# Antibody Fv designs against a Rap1a immunity protein domain-containing protein

The target was a Rap1a immunity protein domain-containing protein from Thalassospira sp.

Target sequence: MKRLLCTILLSLVVLPSANADTGNDLLSMCSDSRDEAQLYCVTYINGIVDGLSIVPNKTFCAPTGVDWRQVRDISIEYINGLPEFRHVLAAILVNSAMTEAFPCQN

Starting heavy (HC) and light (LC) variable domains, each numbered sequentially: VH: EVQLQQSGAELVRPGALVKLSCKASGFTFIAHSMHWVKQRPEQGLEWIGRIHTLLGMAIYDPKFQGKASITADTSSNTAYLQLSSLTSEDTAVYYCARAFFLSKRRIMDYWGQGTSVTVSS VL: DIQMTQSPASLSVSVGETVTITCRASENIDNYLAWYQQKQGKSPQLLVYAASNLADGVPSRFSGSGSGTQYSLKINSLQSEDFGNYYCQHDNYGSPFTFGGGTKLEIK

All structures and outcomes here were computed, not measured, and real binding may differ.

## The heavy-chain loops

The first mutant changed the starting design at HC Thr28, which rested against target Pro103. HC p.Thr28Asp — predicted call: worse than the template, meaning the best design so far. The aspartate could not be placed reliably. A charge may be a poor match for a nonpolar proline ring.

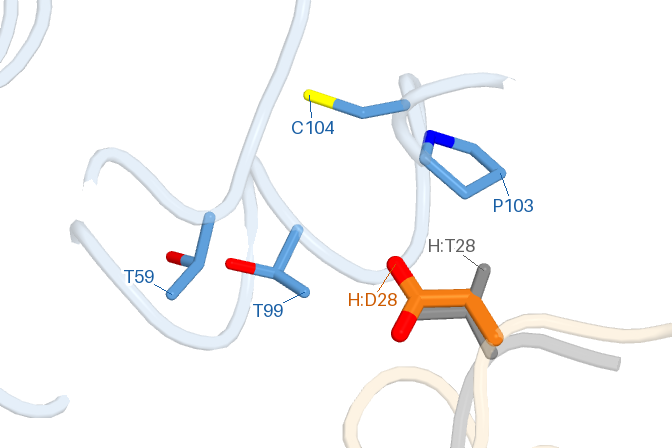
HC p.Thr28Asp near target Thr59, Thr99 and Pro103, with the old side chain gray, the new one orange and target residues blue. The close-ups each come from a single predicted structure, whose polar contacts are dashed; a bond that most other predictions lack is treated as absent in the text.

HC p.Leu55Ile came with HC p.Phe100Trp. The leucine had lain against target Phe85, Val88 and Ile92, and the phenylalanine against target Glu100. The pair left the predicted hold tighter and became the template. Both new residues kept the same partners. A broader ring or a better-fitting branch may have helped, but neither change was tested alone.

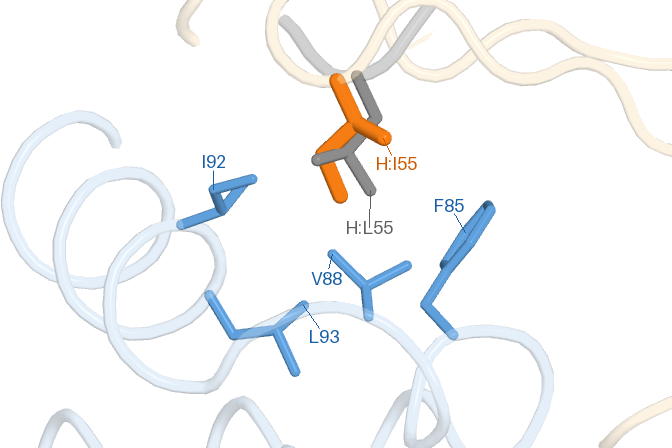
HC p.Leu55Ile beside target Phe85, Val88, Ile92 and Leu93.

HC p.Ala31Leu enlarged a residue that sat against target Thr99. This mutant was predicted to engage the target far less strongly than the template. The model gave the leucine no dependable position, suggesting little room beyond alanine's methyl group.

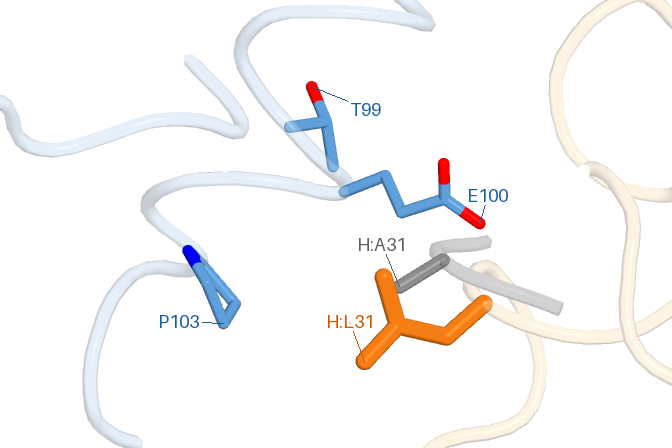
HC p.Ala31Leu near target Thr99, Glu100 and Pro103.

HC Phe101 touched target Tyr78 and Glu100, with a backbone hydrogen bond to the latter. HC p.Phe101Leu — predicted call: worse. The leucine's placement was uncertain. A flat aromatic ring probably suited the neighboring tyrosine better.

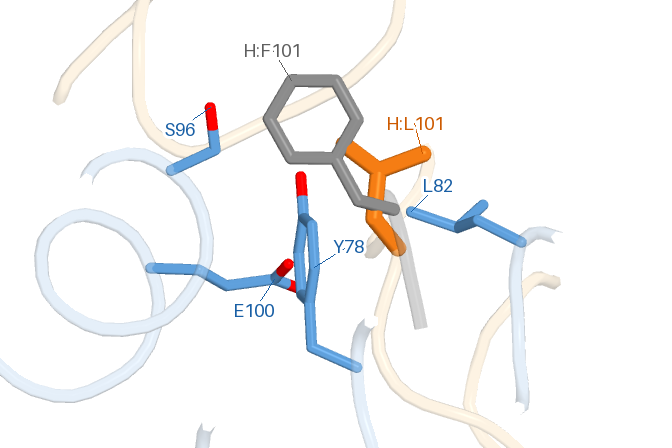
HC p.Phe101Leu among target Tyr78, Leu82, Ser96 and Glu100.

HC p.Ile30Leu was combined with HC p.Ala31Leu. Both original residues met target Thr99, and the isoleucine also reached target Thr59. The modelled hold was much looser. Neither leucine could be located with confidence, and the change at HC 31, already costly alone, could explain the loss.

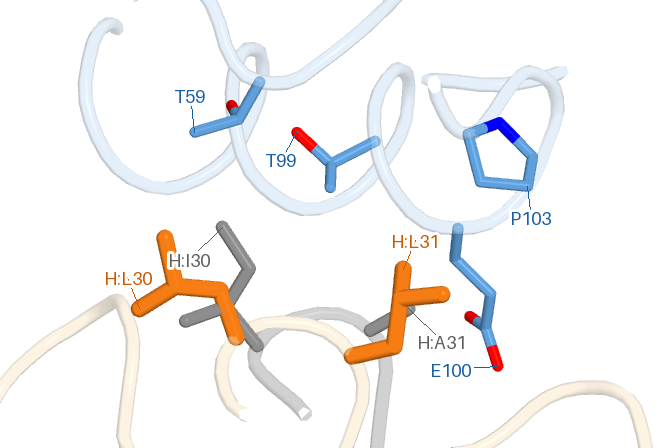
HC p.Ile30Leu and p.Ala31Leu near target Thr59, Thr99, Glu100 and Pro103.

## Around target Glu84

The next mutant carried HC p.Lys104Arg and LC p.Gly94Asp. The lysine had no stable target contact, and the glycine only grazed target Glu84. It was predicted to engage the target more strongly than the template, which it replaced. The arginine brushed target Glu77, while the aspartate sat near the like charge of target Glu84, normally a liability. New hydrogen bonds joined HC Ser103 to target Glu77 and LC Ser95 to target Glu84, although HC Phe101 lost its packing on target Glu100. The gain may have come through these neighbors and could not be assigned to either change.

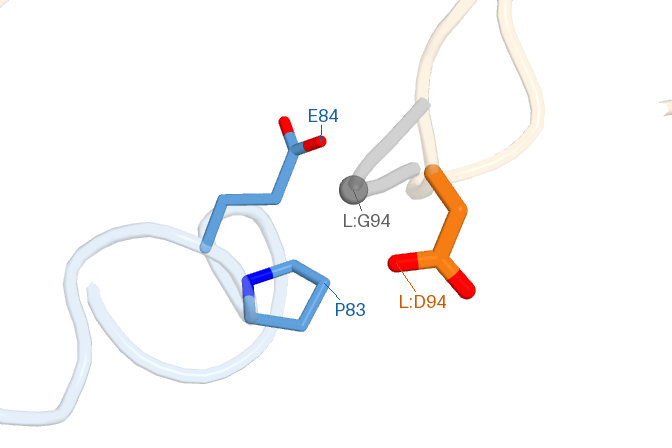
LC p.Gly94Asp beside target Pro83 and Glu84.

HC Ile59 lay against target Glu84 and Phe85. HC p.Ile59Val — predicted call: no real difference, so the template stayed. Valine kept the glutamate contact but missed the phenylalanine, and HC Met57 lost target His87. Those contacts were apparently dispensable here.

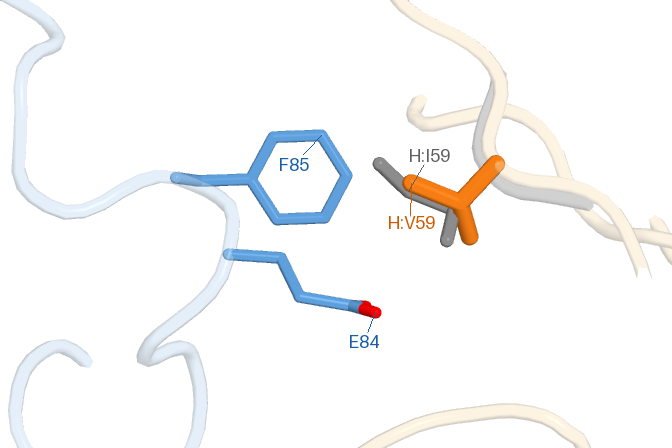
HC p.Ile59Val beside target Glu84 and Phe85.

## CDR-H3 and the helix at target Tyr78

HC p.Ile30Gln was paired with HC p.Leu102Ile. HC Ile30 had met target Thr59 and Thr99. HC Leu102 had touched target Glu77, Tyr78, Glu100 and Ala101, with a backbone hydrogen bond to Glu100. The pair left the predicted hold about as it was and was not kept. The glutamine only skimmed the threonines. The new isoleucine kept the backbone bond and covered target Glu77, Tyr78, Gly81 and Leu82. HC Ser103 traded its side-chain bond to target Glu77 for a backbone bond to target Glu100, and HC Thr28 bonded to the backbone of target Cys104. Gains and losses may have cancelled.

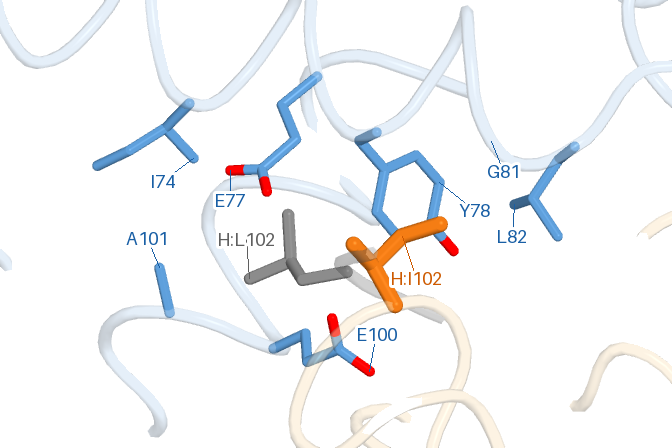
HC p.Leu102Ile among target Glu77, Tyr78, Gly81, Leu82 and Glu100.

HC p.Leu102Arg and HC p.Ser103Tyr replaced that same leucine and a serine hydrogen-bonded to target Glu77 through both backbone and side chain. The mutant was expected to engage the target less strongly than the template. Arginine formed a salt bridge with target Glu100 but gave up the leucine's other partners, and tyrosine scarcely reached target Glu77. The salt bridge apparently did not make up for these losses.

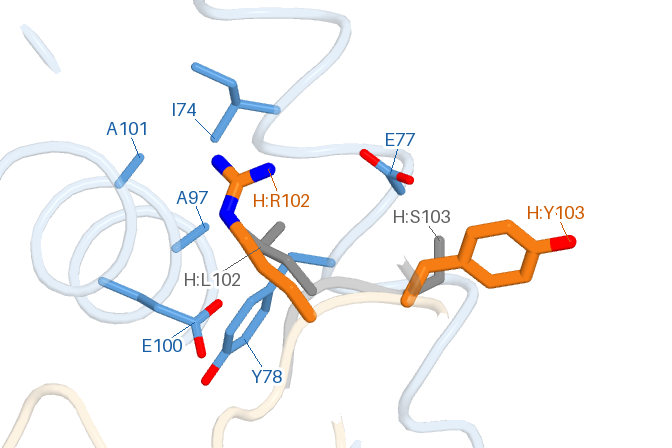
HC p.Leu102Arg and p.Ser103Tyr near target Glu77, Tyr78 and Glu100.

The serine bonded to target Glu77 was then changed alone. HC p.Ser103Tyr — predicted call: worse. The ring leaned on the glutamate but made neither hydrogen bond. A small polar residue probably allowed a closer approach to the helix.

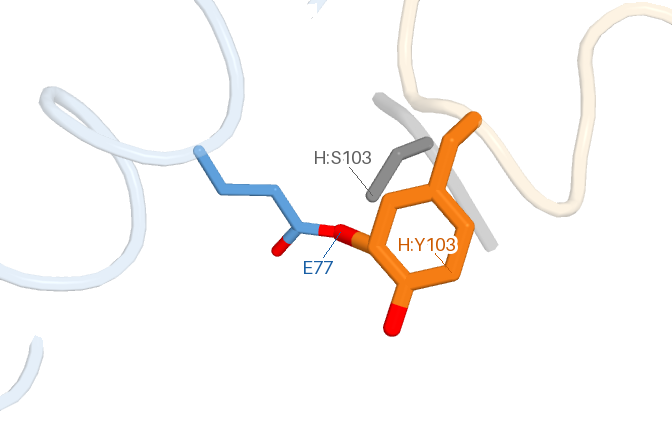
HC p.Ser103Tyr beside target Glu77.

HC p.Leu102Val shortened the residue spanning target Glu77, Tyr78, Glu100 and Ala101. It left the predicted hold tighter and was carried forward. Valine kept the backbone bond to target Glu100 and settled against target Glu77, Tyr78, Gly81 and Leu82. HC Ser103 lost its side-chain bond, which therefore seemed inessential. Isoleucine had reached the same partners without a net gain, albeit alongside another change, so valine's compactness may have mattered.

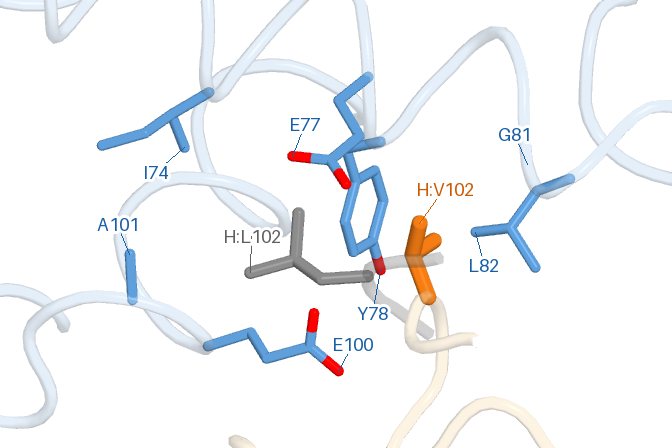
HC p.Leu102Val among target Glu77, Tyr78, Gly81, Leu82 and Glu100.

HC p.Val102Leu reversed that change and came with LC p.Ser95His, which replaced the serine bonded to target Glu84. This mutant was predicted to engage the target far less strongly than the template. Leucine kept the backbone bond but packed only against target Glu77, and histidine found no lasting partner. Poorer packing and the lost serine bond probably both contributed.

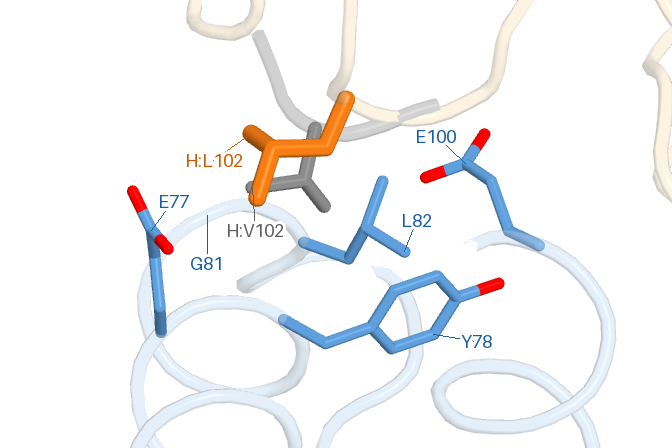
HC p.Val102Leu near target Glu77, Tyr78, Gly81, Leu82 and Glu100.

HC Trp100 rested on target Glu100, and HC Val102 sat by target Tyr78 with its backbone bonded to that glutamate. HC p.Trp100Phe with HC p.Val102Ile — predicted call: far worse. Phenylalanine still met the glutamate, but isoleucine lost the backbone bond and the contact with target Glu77. The smaller ring and longer branch may have unseated the loop, though their shares could not be separated.

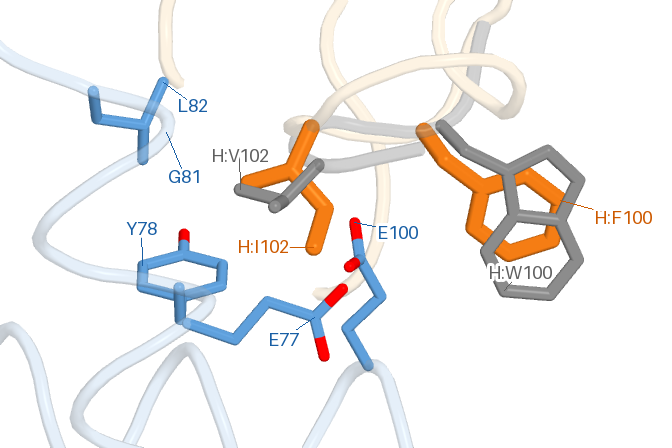
HC p.Trp100Phe and p.Val102Ile near target Glu77, Tyr78, Leu82 and Glu100.

## The flanking loops

LC p.Asp94Ser and LC p.Ser95Ala replaced the acid near target Glu84 and the serine bonded to it. They left the modelled hold looser. The new serine lightly touched target Pro83 and Glu84, and alanine bonded to the glutamate through its backbone. Any relief from charge repulsion was perhaps outweighed by losing the hydroxyl at LC 95.

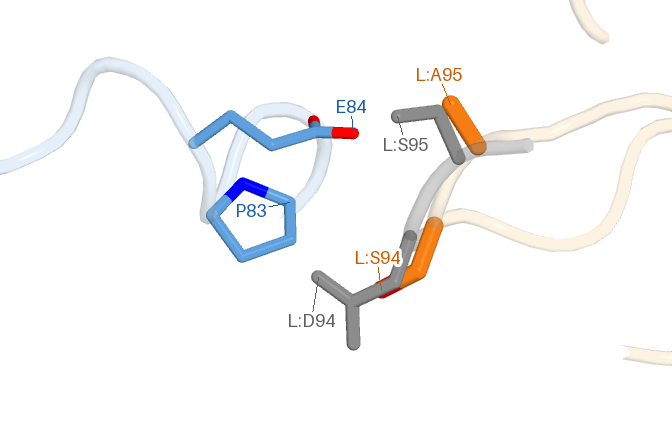
LC p.Asp94Ser and p.Ser95Ala beside target Pro83 and Glu84.

HC p.Ala31Pro altered the small residue facing target Thr99. The mutant was expected to engage the target less strongly than the template. Proline touched target Ser96, Thr99 and Glu100, but HC Ile30 lost target Thr99 and HC Val102 lost target Leu82. As with leucine, extra bulk here probably disturbed the fit.

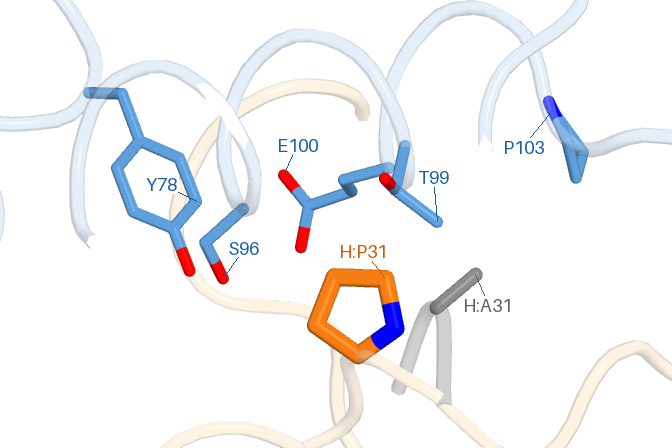
HC p.Ala31Pro near target Ser96, Thr99 and Glu100.

HC Leu54 lay on target Ser96, and HC Ile59 on target Glu84 and Phe85. HC p.Leu54Pro with HC p.Ile59Leu — predicted call: far worse. Proline hardly reached the serine, leucine had no consistent contact, and LC Ser95 lost its bond to target Glu84. Proline's constrained backbone may have distorted CDR-H2, but it was not tested alone.

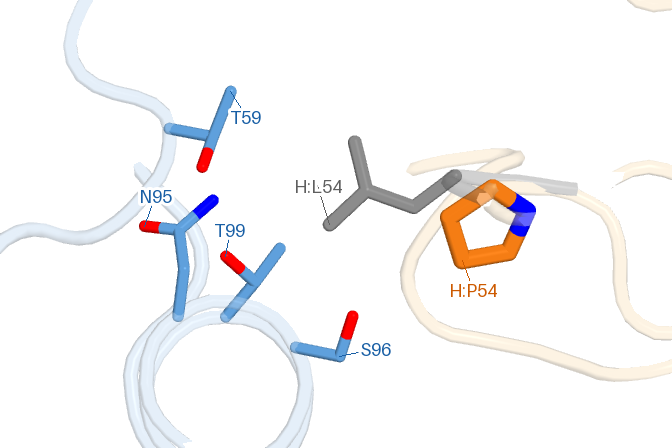
HC p.Leu54Pro near target Thr59, Asn95, Ser96 and Thr99.

HC p.Ile59Leu by itself replaced the isoleucine touching target Glu84 and Phe85. It left the predicted hold looser. Leucine kept only the glutamate, while HC Ile55 swapped target Ile92 for Phe85 and HC Met57 lost target His87. Valine had also missed the phenylalanine without penalty, so the beta-branched shape it shares with isoleucine may have been what counted.

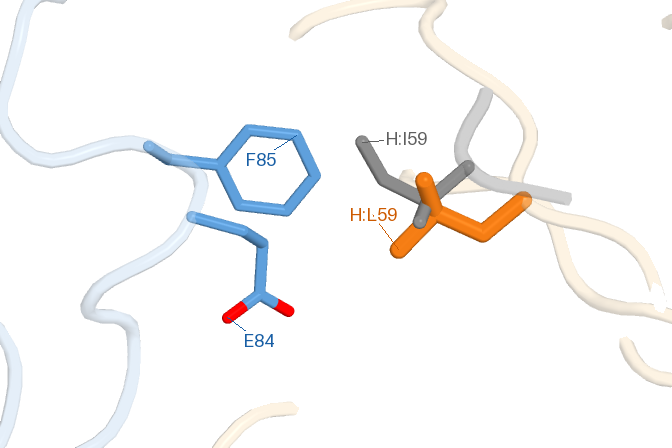
HC p.Ile59Leu beside target Glu84 and Phe85.

## The interface as a whole

The best design carried HC p.Leu55Ile, p.Phe100Trp, p.Leu102Val and p.Lys104Arg, plus LC p.Gly94Asp. It was predicted to bind far better than the start, with moderate confidence in the modelled interface.

Final sequences: VH: EVQLQQSGAELVRPGALVKLSCKASGFTFIAHSMHWVKQRPEQGLEWIGRIHTLIGMAIYDPKFQGKASITADTSSNTAYLQLSSLTSEDTAVYYCARAWFVSRRRIMDYWGQGTSVTVSS VL: DIQMTQSPASLSVSVGETVTITCRASENIDNYLAWYQQKQGKSPQLLVYAASNLADGVPSRFSGSGSGTQYSLKINSLQSEDFGNYYCQHDNYDSPFTFGGGTKLEIK

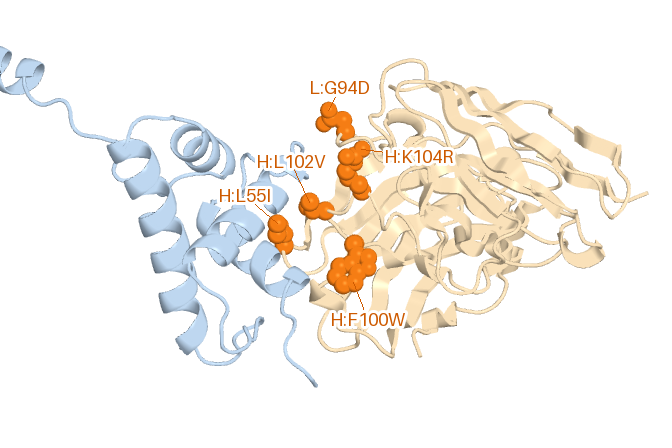
The final complex, with the target pale blue, the binder pale orange and side chains that differ from the start as orange spheres.

The predictions favored a close-fitting CDR-H3 against target Tyr78, Leu82 and Glu100: an aromatic ring at HC 101, compact valine at HC 102 and small serine at HC 103, with backbone bonds to the glutamate. Tryptophan at HC 100 was favored only in combination with other changes.

Target Glu84 was met by a salt bridge from HC Arg50 and a hydrogen bond from LC Ser95, and target Tyr78 by a hydrogen bond from HC His52, though neither heavy-chain residue was varied. Nonpolar CDR-H2 side chains covered target Phe85, His87 and Ile92, with isoleucine or valine preferred at HC 59. Facing target Thr99, the predictions favored alanine at HC 31.

They disfavored aspartate at HC 28, bulk at HC 31 or 103, and leucine at HC 59 or 101, as well as the paired changes that removed LC Ser95 or put proline at HC 54.